# Side-chain substitutions in a minibinder against the DNA repair protein MmcB-related protein

Target, MmcB-related protein (possibly a single domain): MNNDSQQSSGRIQLDDPLKDGRQSDTALKVWRGTARLLRQFDFACLSEVTLASARRADLLAIGPKHELWIVEVKSSVADFRADNKWPDYRQHCDRLYFATHPDVPLDIFPEEAGLIVSDGFGAEILRNAPEHKLSAATRKAVTLRFARHAAHRLHNLADPDGMQLFDQF

Starting binder: MRFRSPRERRRDRLRELIRELRQNLARIQAKLEAAARSPAGRTRSGRRRSRRHRRFVREIEIFIERLERRLRAL

In silico complex, binder last:
Amino acid sequence: MNNDSQQSSGRIQLDDPLKDGRQSDTALKVWRGTARLLRQFDFACLSEVTLASARRADLLAIGPKHELWIVEVKSSVADFRADNKWPDYRQHCDRLYFATHPDVPLDIFPEEAGLIVSDGFGAEILRNAPEHKLSAATRKAVTLRFARHAAHRLHNLADPDGMQLFDQF
Amino acid sequence: MRFRSPRERRRDRLRELIRELRQNLARIQAKLEAAARSPAGRTRSGRRRSRRHRRFVREIEIFIERLERRLRAL
Repeated sequence: MNNDSQQSSGRIQLDDPLKDGRQSDTALKVWRGTARLLRQFDFACLSEVTLASARRADLLAIGPKHELWIVEVKSSVADFRADNKWPDYRQHCDRLYFATHPDVPLDIFPEEAGLIVSDGFGAEILRNAPEHKLSAATRKAVTLRFARHAAHRLHNLADPDGMQLFDQF
Repeated sequence: MRFRSPRERRRDRLRELIRELRQNLARIQAKLEAAARSPAGRTRSGRRRSRRHRRFVREIEIFIERLERRLRAL
């Protein structure tokens, strides 16, 4: 039984961006530089968080004032064009950014989102995202989802043998 | 063998970022020039795209200027 079918059993998803063969080295570098930038703003970041819509955010970040940001990493024109549902992410965050490498044509990214440029060692915000504040109910739900993802991933790292008992198929 | 200091590495990365951003800027400016000469660029959708490109040119120019100031301070 491969790892993809194991996710349907309700087990915690331990997706490391470095393990996904569909992601390029550029995407991993952009994610890393972006997370370093957000850490400097005192945000805590998680990769590959499944939202209530069943879509996965490349990066979900929570700030010290309860800010919720989503950053979608796009490493190429093709990567961006394949995502025709990106506006849906705005329902789950206060600010939505695209993050990319500067060798990608930057004009493909819509003005309705912010834009972060990363060289893999750091990042800079080129354009701030418009703010669309979440309702209190949605903020609570996304924050809880963030906390549960973080706690389950930490537990799986601490007790990988326990995960294997539930991941037998 | 000489190793670059952390400051020298930061300067090199910033220079490369600025170079790549200028390449992006030049490509967008070329699209604006081509749109001005073409029937497709003179349509309503083409004019909207050109307005978006002109706004972005200003944004990226301001961004490059900010990065150049940081480079001079390193």

All structures here are computer models, and every effect on binding is predicted from their interfaces rather than measured.

## Trial 1: F63I

The first substitution is F to I at position 63, in the binder's second helix, where the ring lies against E124, I125 and L126 on a target strand. Predicted binding is essentially unchanged, and the starting binder remains the parent sequence.

I63 still touches target E124 and L126, but not I125. Binder R66 trades its backbone hydrogen bond to I125 for a salt bridge with E124, while binder R13 and E59 lose their salt bridges. A smaller hydrophobic group apparently covers enough of this strand.

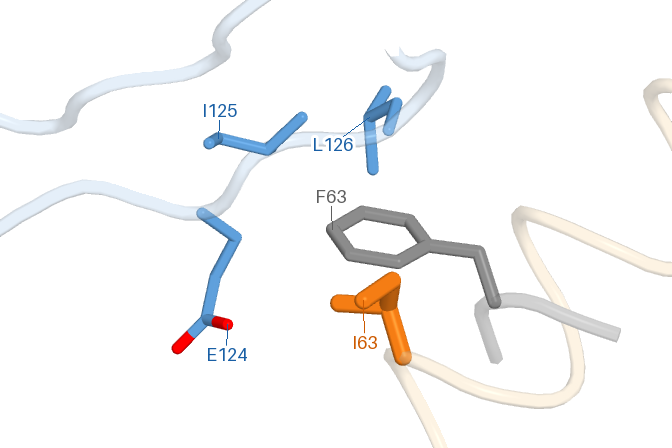
F63I beside target E124, I125 and L126, with the old side chain gray, the new one orange and target residues blue. In every panel, a dashed line is a polar contact in that particular model; only those that persist from model to model count as bonds in the text.

## Trial 2: R27S

In the binder's first helix, R changes to S at position 27, where the arginine only grazes target P105. The variant ranks about level with the parent sequence and is not adopted.

S27 makes no lasting contact with the target, which suggests that this peripheral arginine contributes little in the starting design.

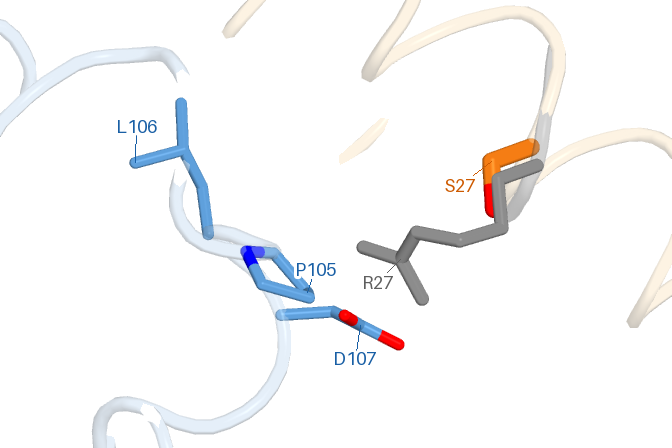
R27S with target P105, L106 and D107.

## Trial 3: R52L

Binder R52, in the second helix, forms a salt bridge with the target loop residue E111. Changing R to L at position 52 is predicted to weaken binding greatly, so the parent sequence stands.

The variant cannot be placed reliably on the target. Leucine is shorter and entirely nonpolar, probably a poor match for an acidic loop.

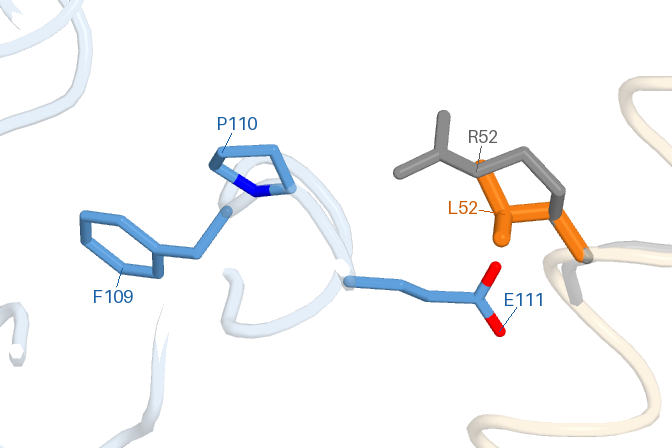
R52L laid onto the earlier pose, with target F109, P110 and E111.

## Trial 4: R13K

This trial changes R to K at position 13, in the first helix, where arginine pairs with target D119 and rests against F121. Predicted affinity falls sharply, and the substitution is discarded.

K13 only brushes those two target residues, although binder F63 gains contact with target V117. Positive charge alone is evidently insufficient. Arginine's longer reach and flat guanidinium group may suit a site that combines a carboxylate with an aromatic ring.

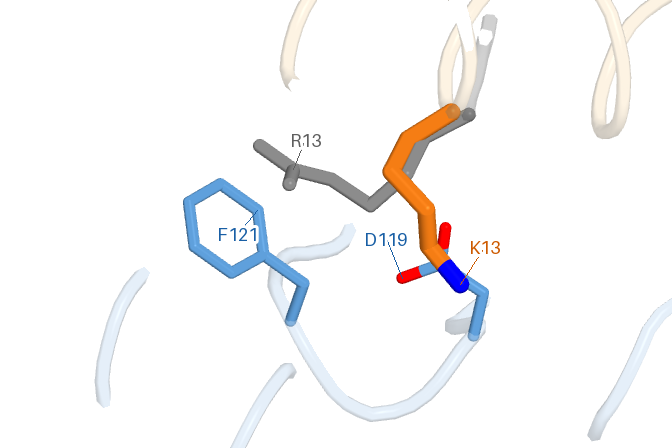
R13K with target D119 and F121.

## Trial 5: E59K and R70Y

The second helix receives E to K at position 59 and R to Y at position 70. Binder E59 lies against target R127 and forms a salt bridge with it, while binder R70 pairs with target E124. The variant is predicted to bind far more weakly and is set aside.

No dependable binding arrangement emerges. Both ion pairs are removed, and lysine would bring a like charge toward target R127, but the two effects cannot be separated.

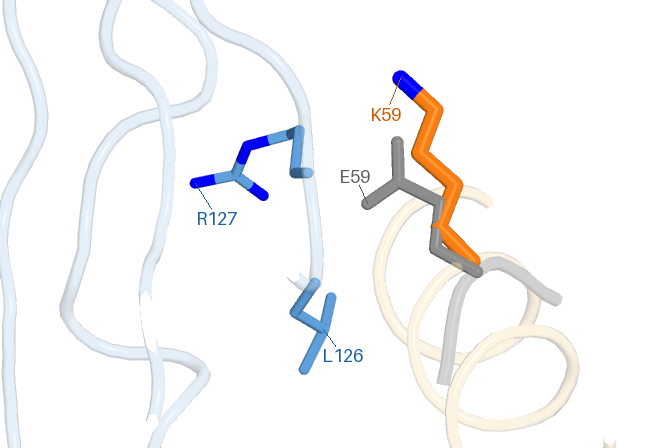
E59K laid onto the earlier pose, with target L126 and R127.

## Trial 6: K31N and R52Y

The substitutions are K to N at position 31 and R to Y at position 52. These binder residues form salt bridges with target D107 and E111, respectively. Predicted binding is reduced, and neither substitution is kept.

N31 has no persistent partner. Y52 lies against target E111 and hydrogen bonds to R127 and the backbone of F109. These contacts apparently fail to make up for the lost ion pairs, though either substitution could be responsible.

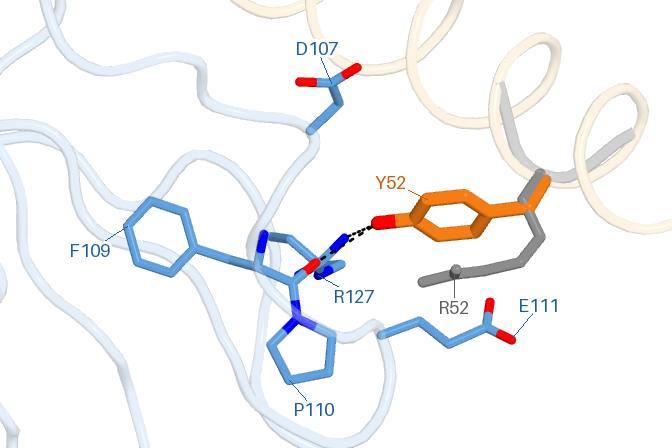
R52Y, with the old binder laid onto the new pose, near target D107, F109, P110, E111 and R127.

## Trial 7: R13N

Next comes R to N at position 13, replacing the binder arginine that meets target D119 and F121. This variant ranks far lower than the parent sequence, which is retained.

Its position on the target is uncertain. Asparagine is neutral and shorter than lysine, so the result fits a need for arginine's reach and shape.

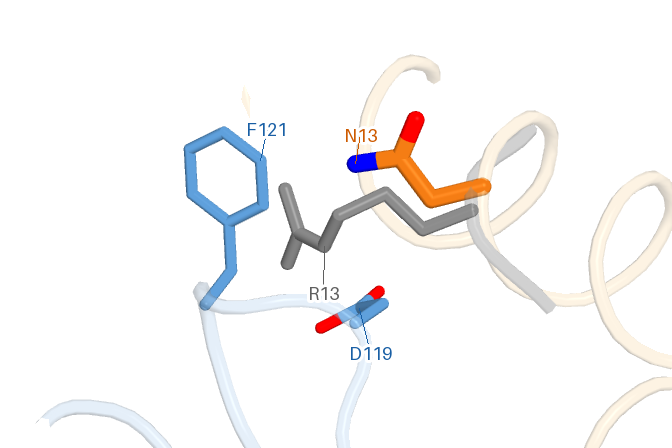
R13N laid onto the earlier pose, with target D119 and F121.

## Trial 8: L17E

Binder L17, in the first helix, rests on the target loop residue P102. With L to E at position 17, predicted affinity falls steeply, and the leucine stays.

Modelling yields no trustworthy complex. A carboxylate would be poorly accommodated against proline, and nearby target D119 and E124 may repel it.

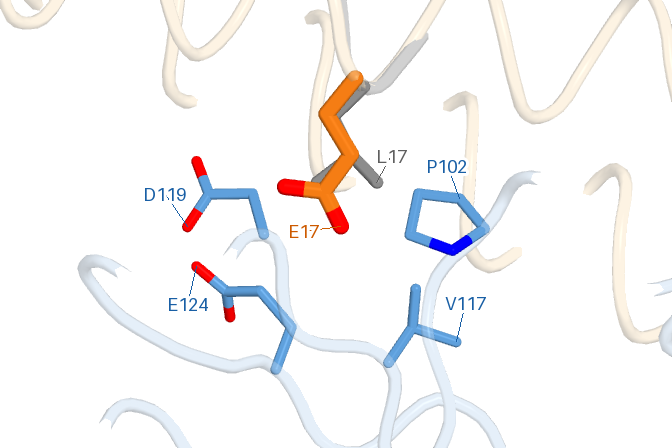
L17E laid onto the earlier pose, with target P102, V117, D119 and E124.

## Trial 9: R13F and R70H

Here R changes to F at position 13 and R to H at position 70. The first binder arginine contacts target D119 and F121, and the second pairs with target E124. Together the substitutions are predicted to weaken binding severely, and both are dropped.

The binder's placement is unresolved. Earlier trials make the loss of R13 a plausible cause, but histidine, being short and mostly neutral, may also be a poor partner for target E124.

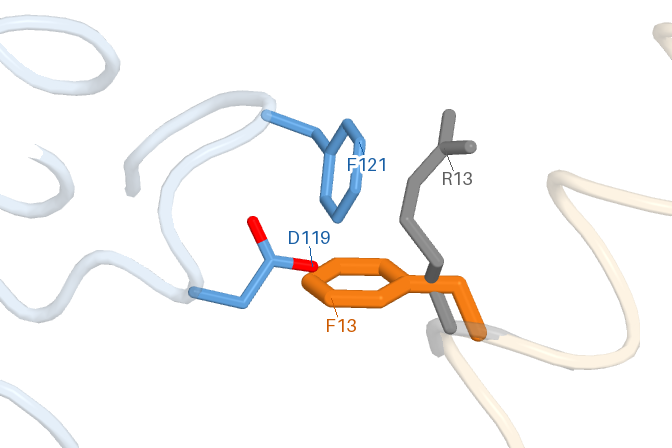
R13F laid onto the earlier pose, with target D119 and F121.

## Trial 10: L17F

The substitution is L to F at position 17, where the binder's leucine touches target P102. The variant is predicted to bind more tightly and becomes the parent sequence.

F17 keeps that contact and extends to target V117, S118 and D119. The larger ring probably fills space that leucine leaves open between loop and strand. The gain comes even though binder R13 loses its salt bridge to D119 and binder H53 no longer lies against D107. Arginine's value at position 13 therefore seems to go beyond ion pairing.

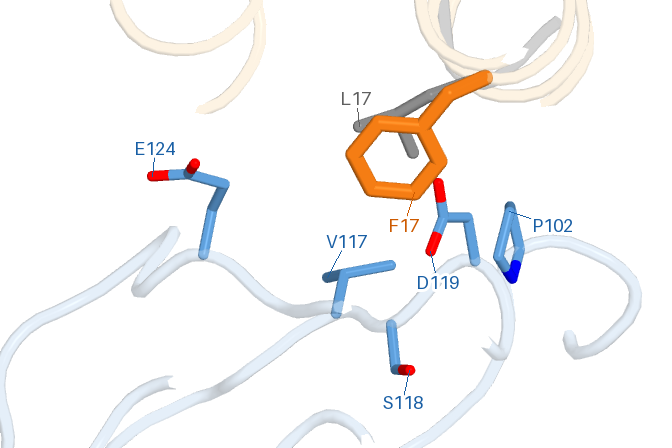
L17F with target P102, V117, S118, D119 and E124.

## Trial 11: R52F and F56T

This trial combines R to F at position 52 with F to T at position 56. Binder R52 now simply rests against target E111, while binder F56 covers target L106, D107, L115 and L126. The pair ranks lower and is not carried forward.

F52 touches target D107, E111 and R127, but T56 scarcely reaches R127 and loses the ring's contacts. Binder I60 and E59 pick up target L106 and L126, respectively, as other contacts shift. Uncovering the leucine patch is a likely cost, although position 56 is not tested alone.

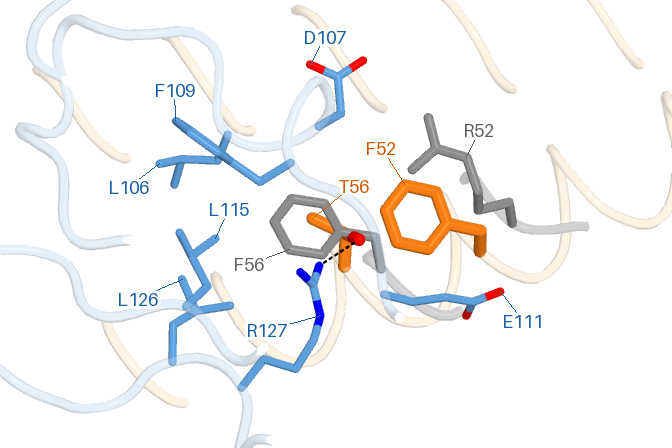
F56T and R52F with target L106, D107, F109, E111, L115, L126 and R127.

## Trial 12: R52M

Binder R52, lying against target E111, undergoes a single substitution, R to M at position 52. Predicted binding is greatly reduced, leaving the parent sequence in place.

As with leucine, no reliable complex is obtained. The parent lacks a salt bridge here, so a broken ion pair cannot be the whole explanation. The site may prefer a broad, flat group, since the tyrosine and phenylalanine variants at least retain a defined interface.

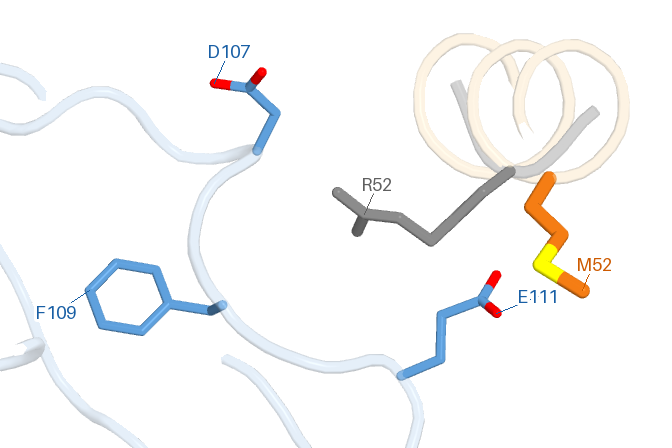
R52M laid onto the earlier pose, with target D107, F109 and E111.

## Trial 13: R55N and F63M

In the second helix, R changes to N at position 55 and F to M at position 63. Binder R55 pairs with target E111, and binder F63 lies along the target's E124–L126 strand. The variant is predicted to bind much more weakly and is rejected.

Its docking remains ambiguous. Because isoleucine is tolerated at position 63, suspicion falls on the lost salt bridge, but flexible methionine may also fit the strand less well.

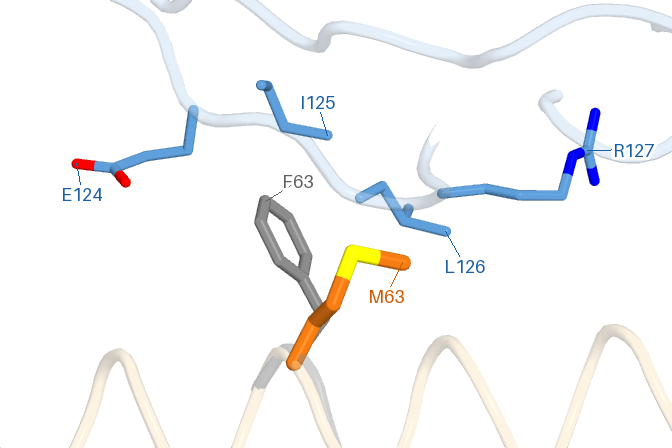
F63M laid onto the earlier pose, with target E124, I125, L126 and R127.

## Trial 14: F17L and R27Q

The substitutions are F to L at position 17 and R to Q at position 27. Binder F17 contacts target P102, V117, S118 and D119, while binder R27 now rests on target P105. Predicted affinity falls by a wide margin, so both parent residues stay.

No convincing complex forms in the model. Giving up the ring probably explains part of the decline. Yet the starting binder docks with L17 and tolerates serine at position 27, so the contacts do not account for its size.

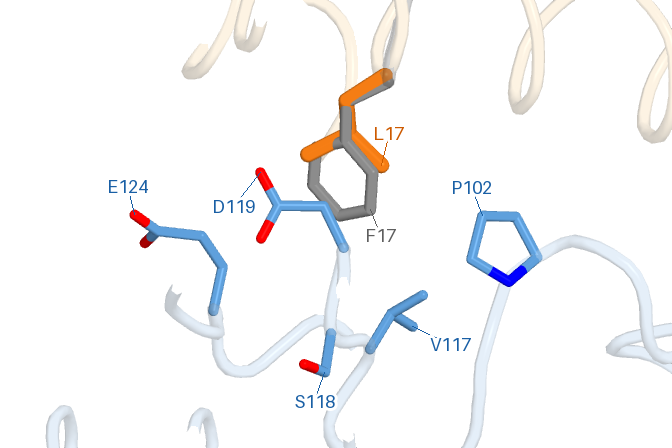
F17L laid onto the earlier pose, with target P102, V117, S118, D119 and E124.

## Trial 15: E20K and L67F

This trial pairs E to K at position 20 with L to F at position 67. Binder E20 touches target P102 and sits near the likewise negative D103, while binder L67 lies against target E124. Predicted binding is improved, and both substitutions enter the parent sequence.

K20 rests against target P102 and D103 and forms a salt bridge with the latter. F67 still touches target E124, which gains binder R66 as an ionic partner. Turning repulsion into attraction is an appealing explanation, but neither substitution is tested separately.

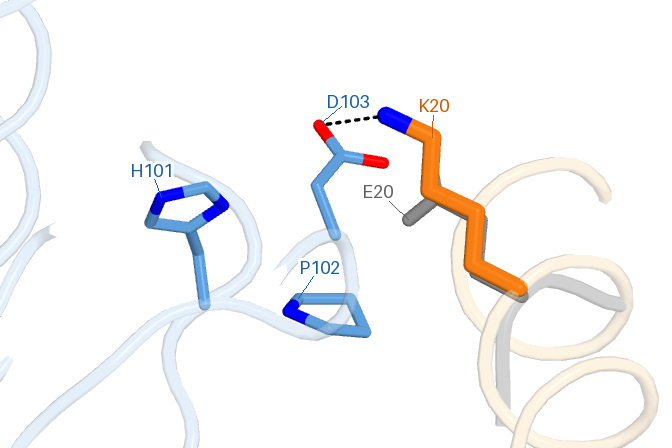
E20K with target H101, P102 and D103.

## Trial 16: E59I and F63L

The second helix receives E to I at position 59 and F to L at position 63. Binder E59 pairs with target R127, and binder F63 spans target V117, E124, I125 and L126. The variant ranks far lower, and the parent sequence is kept.

I59 touches only target L126, and L63 only E124 and L126, while binder K20 gains contact with target H101. The missing salt bridge and reduced strand coverage may both contribute, although similar losses are tolerated in trial 1.

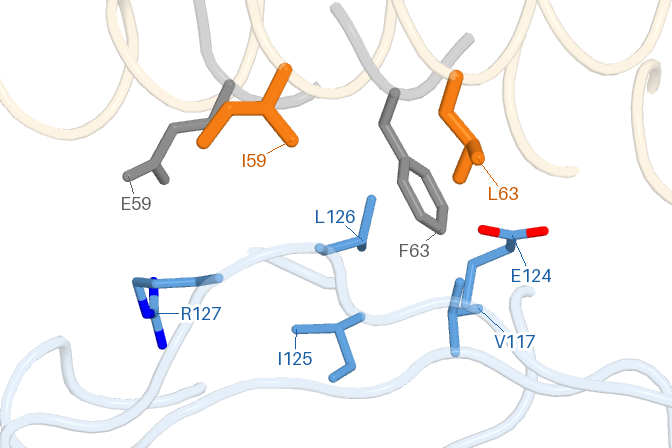
F63L and E59I with target V117, E124, I125, L126 and R127.

## The final design and the target's preferences

The best design, from trial 15, carries L17F, E20K and L67F. It has a confidently modelled interface and is predicted to bind far more tightly than the starting binder.

Final binder: MRFRSPRERRRDRLREFIRKLRQNLARIQAKLEAAARSPAGRTRSGRRRSRRHRRFVREIEIFIERFERRLRAL

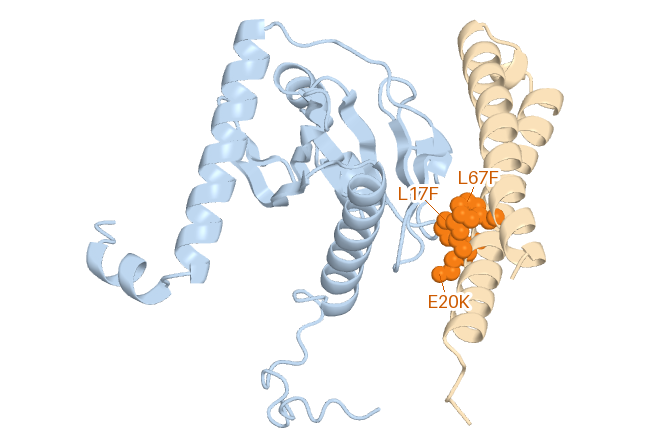
The final complex, with the target pale blue, the binder pale orange and side chains that differ from the start as orange spheres.

The predictions favor hydrophobic cover for the target's strands and adjoining loops. The clearest case is phenylalanine at binder position 17, against target P102 and V117. They also support keeping F56 over the target's leucines and a sizeable hydrophobic residue at position 63, where isoleucine is tolerated in the starting background. Binder N24 and H53 supply hydrogen bonds but are untested.

Around this core, the models favor arginine specifically at binder positions 13 and 52. They also favor complementary charges, with binder K20, K31, R55 and R70 facing target D103, D107, E111 and E124, and binder E59 facing target R127. That evidence comes from paired substitutions, as does the support for F67. The predictions argue against an acid at position 17, lysine or asparagine at 13, and leucine or methionine at 52, and more tentatively against shrinking F56 or removing the binder's ion-pairing side chains.